Scientist: A tyrosine in a loop marks this site on the target, a BglG family transcriptional antiterminator from Bacillales.

The target sequence is: MTLLKEKAVKLDVELDNAVEAIRLSGELLVETGCATEEYTQAMIDGYKRVGPYIVIAPGIAIPHSRPDNGTLQSGFSLIRLKQPIPFGHEKNDPVKLVCAISGVGDNGHIEMLQKIAMVLGDKDKFNKIMHAKDYDELSKIITI

The starting minibinder, 63 residues long, is: MKKKTKEEIEELVVEKATEMMKAYYPDNFEQASPEEKKKRKKQYEEIKKSLRTMLNRIYNGTN

This is the structural model for those sequences.
Amino acid sequence: MTLLKEKAVKLDVELDNAVEAIRLSGELLVETGCATEEYTQAMIDGYKRVGPYIVIAPGIAIPHSRPDNGTLQSGFSLIRLKQPIPFGHEKNDPVKLVCAISGVGDNGHIEMLQKIAMVLGDKDKFNKIMHAKDYDELSKIITI
Amino acid sequence: MKKKTKEEIEELVVEKATEMMKAYYPDNFEQASPEEKKKRKKQYEEIKKSLRTMLNRIYNGTN
Repeated sequence: MTLLKEKAVKLDVELDNAVEAIRLSGELLVETGCATEEYTQAMIDGYKRVGPYIVIAPGIAIPHSRPDNGTLQSGFSLIRLKQPIPFGHEKNDPVKLVCAISGVGDNGHIEMLQKIAMVLGDKDKFNKIMHAKDYDELSKIITI
Repeated sequence: MKKKTKEEIEELVVEKATEMMKAYYPDNFEQASPEEKKKRKKQYEEIKKSLRTMLNRIYNGTN
């Protein structure tokens, strides 16, 4: 069972701004049954209110919100941006890769955050993700 | 990317975990019930643990 389904992956996407990227990342979780639209809206609302807290490392955003607000099952979405987008982070902008997480319950949420962070924090895997031709290549790199 | 000391990592962990908790909960923490405060404190500690592991791997190449 894979936590990153093909329908939750969009490669070389053109988007205008950070809110659109967060929205798409949440919509992909909805389309794959991992989360509700309330979860997508909570991610957008948190970003607008607090700022770019989801930009955890250079070029990498991990949209997420409170797990008891609209998560249905564990899963990821992944968006590789054709053009990098500023999210407003002083040190980590611009963002190249947007990976939203959904995890059920407090334990499931933390586990999903750790899983995706360990993959994206591996420089070799990150480079391979940025150069993958399609989902088939991508799924071999992300074996969560 | 420049490696970071243990102190620099901990500063980032606290900063990011604090921001995440503010984004999760728009209300004022001090006005939350005692039981809700306990839940959020536990969540905050778990998030810090995850961030510490992640940031060390990203900046220092350690697990």

How do they meet?

Colleague: That tyrosine is the target's Y53, and E19, M20 and A23 of binder helix 1 gather around it. Binder helix 2 lies against the target's loop residues I56 and A57 and its helical stretch from I110 to M118. All structures and binding effects here are computational predictions, not experimental measurements.

Scientist: Each candidate changes the best design so far, the template. Is I58Q harmful or helpful?

Colleague: Harmful, by prediction, so the template stays. On helix 2, glutamine touches target A57 as isoleucine does, and binder S50 gains contact with target L113. The contacts don't explain the loss, though a polar amide may suit this nonpolar spot less well.

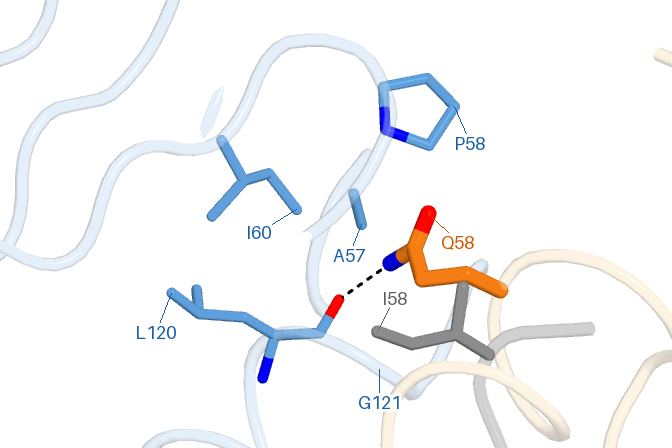
I58Q is shown near target A57, P58 and G121, with the old side chain gray, the new one orange and target residues blue. Throughout, dashed lines are the polar contacts of just the one model drawn; a bond that most other predictions lack is treated as absent in the text.

Scientist: Briefly: Y59F and binding?

Colleague: Little predicted effect, and it isn't kept. This helix 2 tyrosine only grazes target P58 and N92, while phenylalanine rests against P58. The hydroxyl seems dispensable.

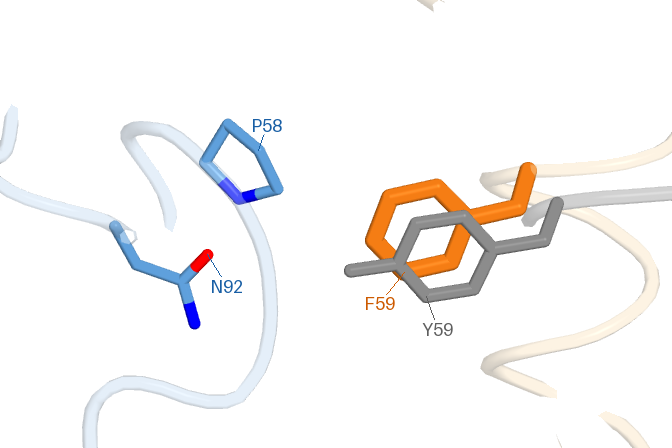
Y59F is shown beside target P58 and N92.

Scientist: Does S50V do anything to binding at all?

Colleague: Yes, it strengthens predicted binding and enters the template. Serine on helix 2 hardly reaches target I110 and Q114, whereas valine sits against target L113 and Q114, probably filling a hydrophobic gap. Elsewhere, binder K16 gains a hydrogen bond to the target's I56 backbone, and binder M54 and R57 reach target I62 and G121, respectively.

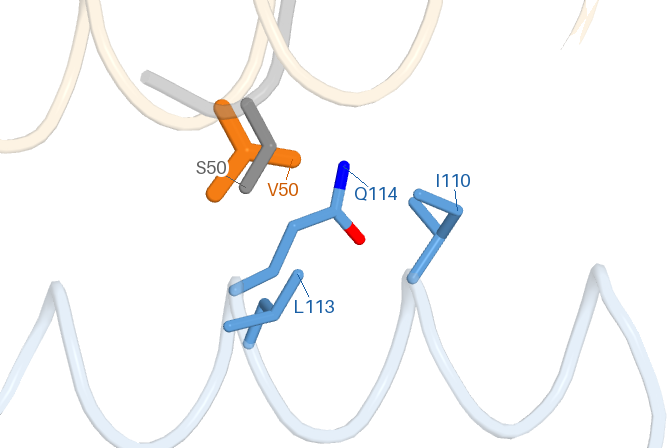
S50V is shown with target I110, L113 and Q114.

Scientist: Relative to the template, would R57Y be expected to raise or lower binding?

Colleague: Lower it, most likely, so arginine stays. From helix 2, it hydrogen-bonds to the target's M118 backbone and forms a salt bridge with target D122. Tyrosine still touches both and hydrogen-bonds to D122, but gives up the backbone bond and the charge pairing, which plausibly accounts for the decline. Binder K16 and Q43 also lose hydrogen bonds.

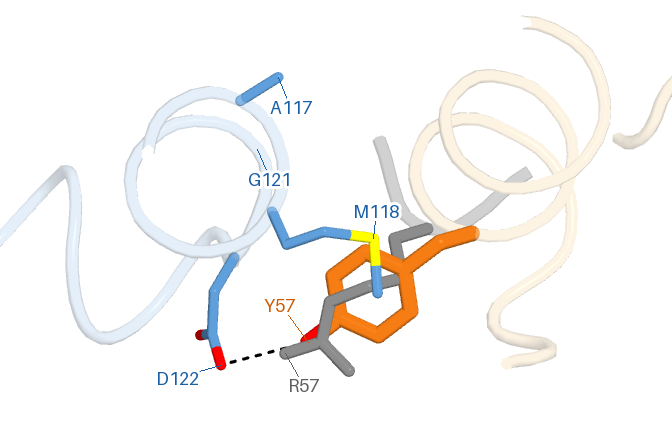
R57Y is shown with target M118, G121 and D122.

Scientist: Is L51Q helpful or harmful?

Colleague: Harmful, the predictions suggest, and it is dropped. Either side chain on helix 2 just brushes target I56, while binder K16 trades its bond to that residue's backbone for one to target H89. These contacts offer no clear explanation.

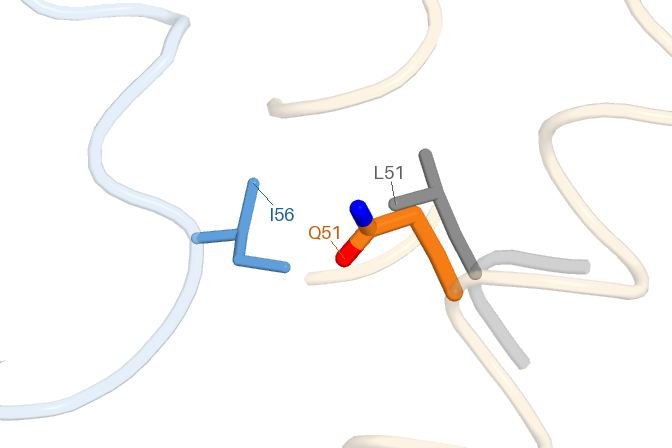
L51Q is shown next to target I56.

Scientist: In short, what does I58D do to binding?

Colleague: It impairs predicted binding severely, so isoleucine remains. The candidate can't be placed reliably on the target, leaving no new contacts to describe. Isoleucine lies against target A57 and G121, where burying a charge would presumably be costly.

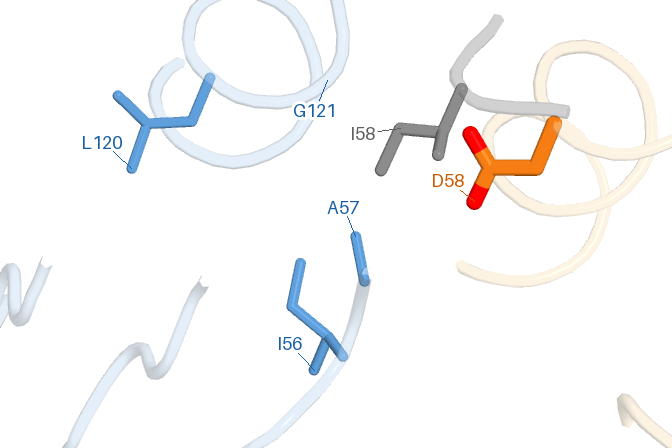
I58D is shown with target I56, A57, L120 and G121.

Scientist: Does K16Q make any difference?

Colleague: Yes, modelled binding strengthens, and the change is carried forward. Lysine on helix 1 hydrogen-bonds to the target backbone at V55 and I56; glutamine here keeps only the packing against I56. However, binder E15 gains a salt bridge with target K91, and other contacts shift. Removing a positive charge near that target lysine may help, but the cause is uncertain.

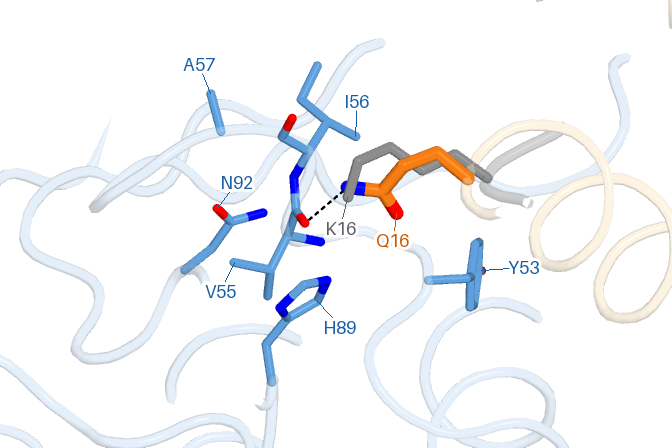
K16Q is shown among target Y53, V55, I56 and H89.

Scientist: Would M54F be expected to raise or lower binding?

Colleague: Neither, most likely, so the template keeps methionine. This helix 2 residue nestles among target I56, A117, L120 and G121. Phenylalanine retains those partners and adds target A57, but binder V50, L51 and R57 each lose some packing. The gains and losses may cancel.

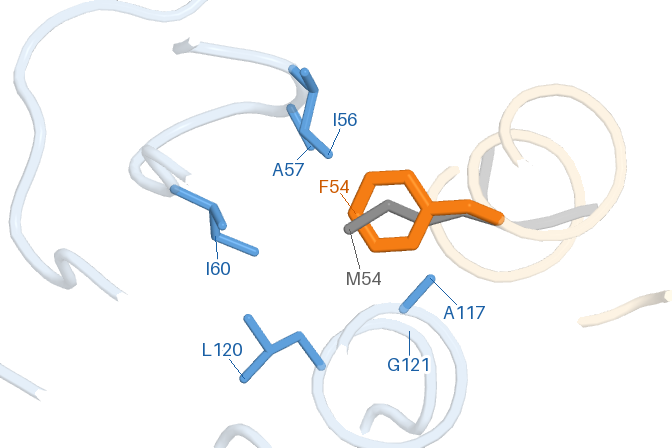
M54F is shown among target I56, A57, A117, L120 and G121.

Scientist: Is E19L harmful or helpful?

Colleague: Helpful, as computed, and this candidate becomes the template. Glutamate on helix 1 touches target Y53, while leucine covers both Y53 and the target's V50. A nonpolar side chain probably suits that ring and valine better than a carboxylate does. Binder Q16 and Q43 gain hydrogen bonds, although binder Y24 loses its bond to target H109 and binder E15 comes near the similarly charged target E90.

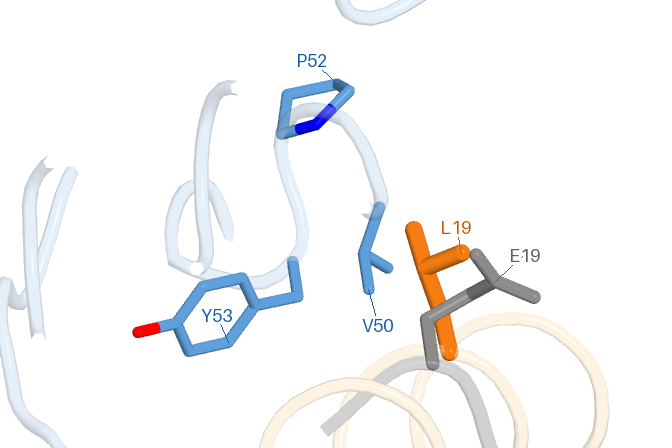
E19L is shown with target V50, P52 and Y53.

Scientist: Briefly: K39L and binding?

Colleague: No appreciable effect is predicted, so lysine stays. On helix 2, it skims target D106, and leucine skims target N107. Neither seems engaged enough to matter.

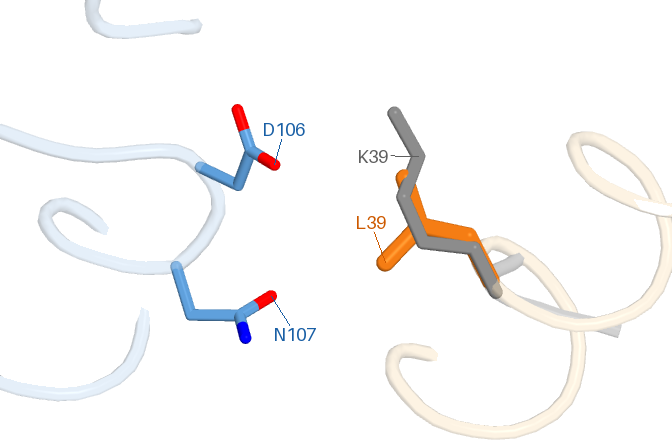
K39L is shown near target D106 and N107.

Scientist: Does A23S do anything to binding?

Colleague: Yes, it weakens predicted binding and is set aside. Alanine on helix 1 fits against target V50 and Y53, with a backbone hydrogen bond to target R49. Serine preserves all that and adds a hydrogen bond to Y53. Perhaps the new bond doesn't repay the cost of stripping water from the hydroxyl.

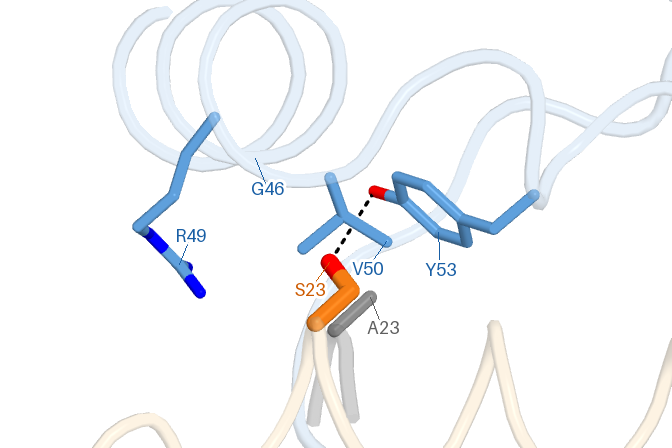
A23S is shown with target R49, V50 and Y53.

Scientist: Would V50S, restoring the binder's starting serine, be expected to raise or lower binding?

Colleague: Lower it, most likely, and by a lot, so valine stays. Its packing against target L113 and Q114 gives way to a hydrogen bond with Q114. Binder Q16 and Q43 lose bonds to the target backbone, though binder M20 and Y24 regain contacts. Together with S50V, this suggests that nonpolar packing matters here.

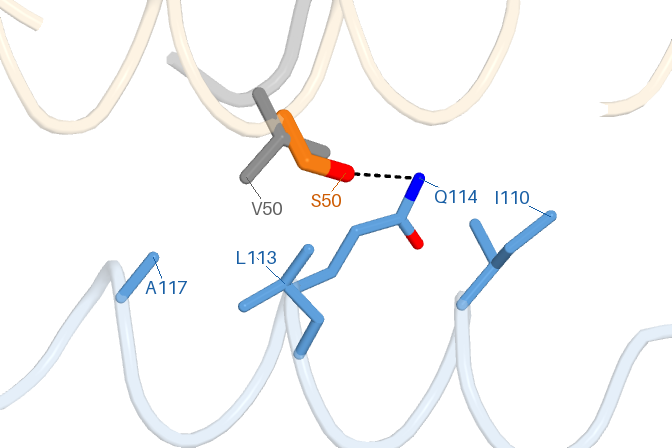
V50S is shown with target I110, L113, Q114 and A117.

Scientist: Does M54S hurt or help?

Colleague: It hurts predicted binding greatly and isn't kept. In this template, methionine spans target I56, A57, A117, L120 and G121, whereas serine scarcely reaches A117. That probably leaves a hydrophobic hollow empty. Binder Q16 also loses its bond to the target's V55 backbone.

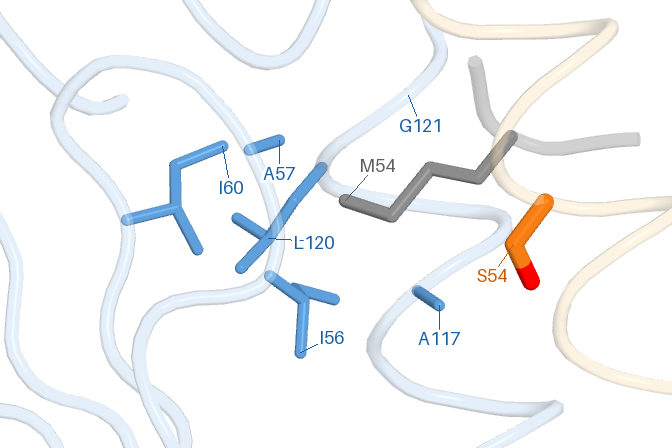
M54S is shown among target I56, A57, A117, L120 and G121.

Scientist: In brief, I58V and binding?

Colleague: About the same by prediction, and the template stands. Both side chains touch target G121, so a smaller nonpolar residue appears adequate.

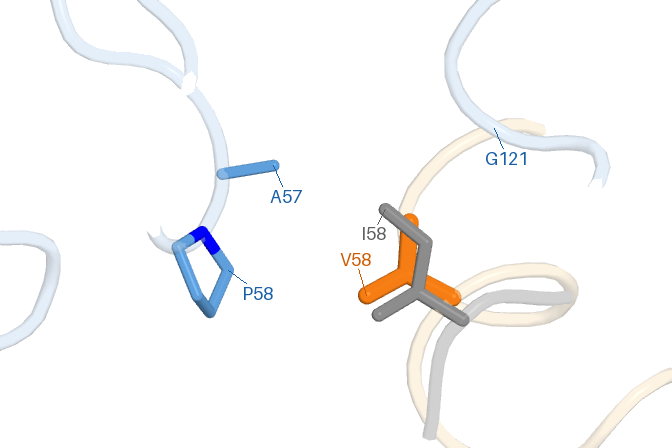
I58V is shown near target A57, P58 and G121.

Scientist: Does M54L affect binding at all?

Colleague: Yes, computed binding weakens, so methionine is retained. Leucine holds on to target I56 and A117 but misses A57, L120 and G121. It is hydrophobic too, but its shorter, branched shape seems to lack the reach.

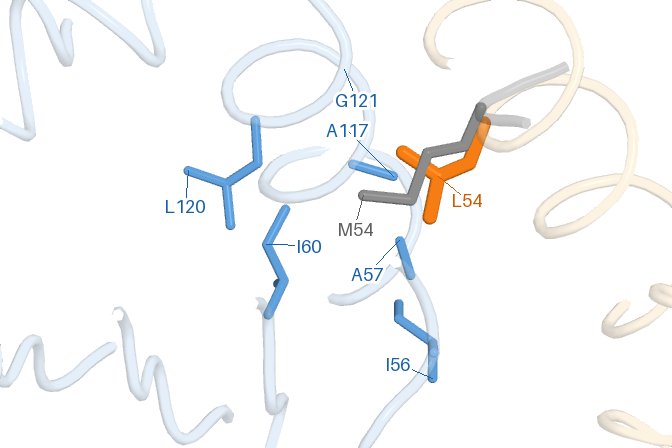
M54L is shown with target I56, A57, A117, L120 and G121.

Scientist: Relative to the template, would M54W be expected to raise or lower binding?

Colleague: Lower it, most likely, so it isn't adopted. Tryptophan reaches target I60 and I62 but loses G121. Binder Q16 also loses contact with target V55 and I56, as does binder L55 with target A57. The bulky ring may disturb the surrounding fit.

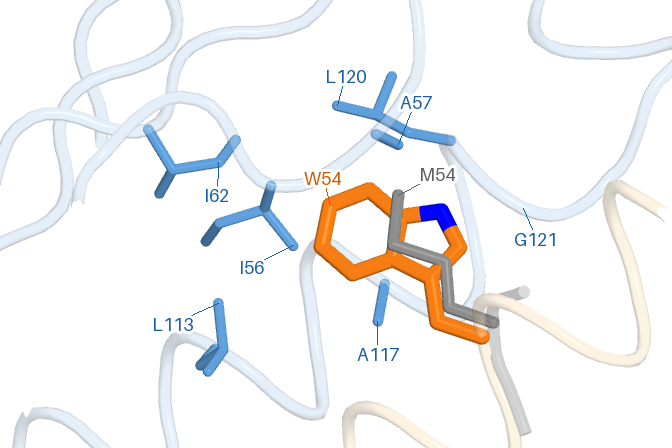
M54W is shown among target I56, A57, I62, A117 and L120.

Scientist: Which design comes out best overall?

Colleague: The one carrying K16Q/E19L/S50V, which is predicted to bind far better than the start and has a confidently modelled interface.

Its sequence is: MKKKTKEEIEELVVEQATLMMKAYYPDNFEQASPEEKKKRKKQYEEIKKVLRTMLNRIYNGTN

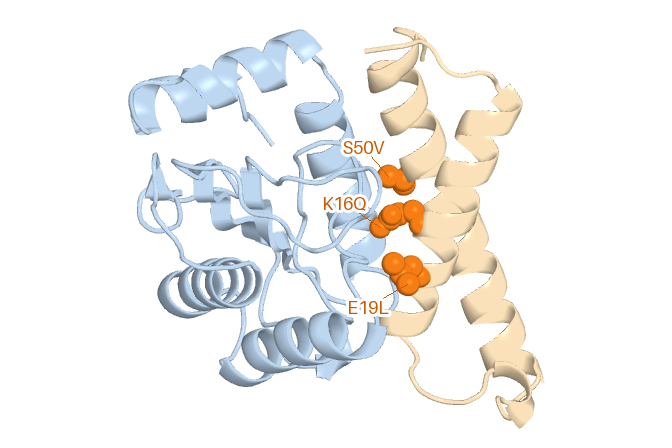
The whole final complex is shown with the target pale blue, the binder pale orange and side chains that differ from the start as orange spheres.

Scientist: So what does this target want from a binder?

Colleague: On binder helix 1, the predictions favor leucine at 19 and alanine at 23 against target V50 and Y53. They prefer glutamine to lysine at 16, where in the final model it hydrogen-bonds to target H89 and the backbone of Y53 and V55.

On binder helix 2, they favor valine at 50 against target L113 and Q114, and methionine or phenylalanine at 54 between the target's loop and helix. Arginine suits 57, opposite target D122, along with leucine at 51 and isoleucine or valine at 58. Binder positions 39 and 59 tolerate the changes tried.

They disfavor polar replacements at the binder's nonpolar positions, above all serine at 50 or 54 and aspartate at 58. Shape appears to count as well, since neither leucine nor tryptophan matches methionine at 54.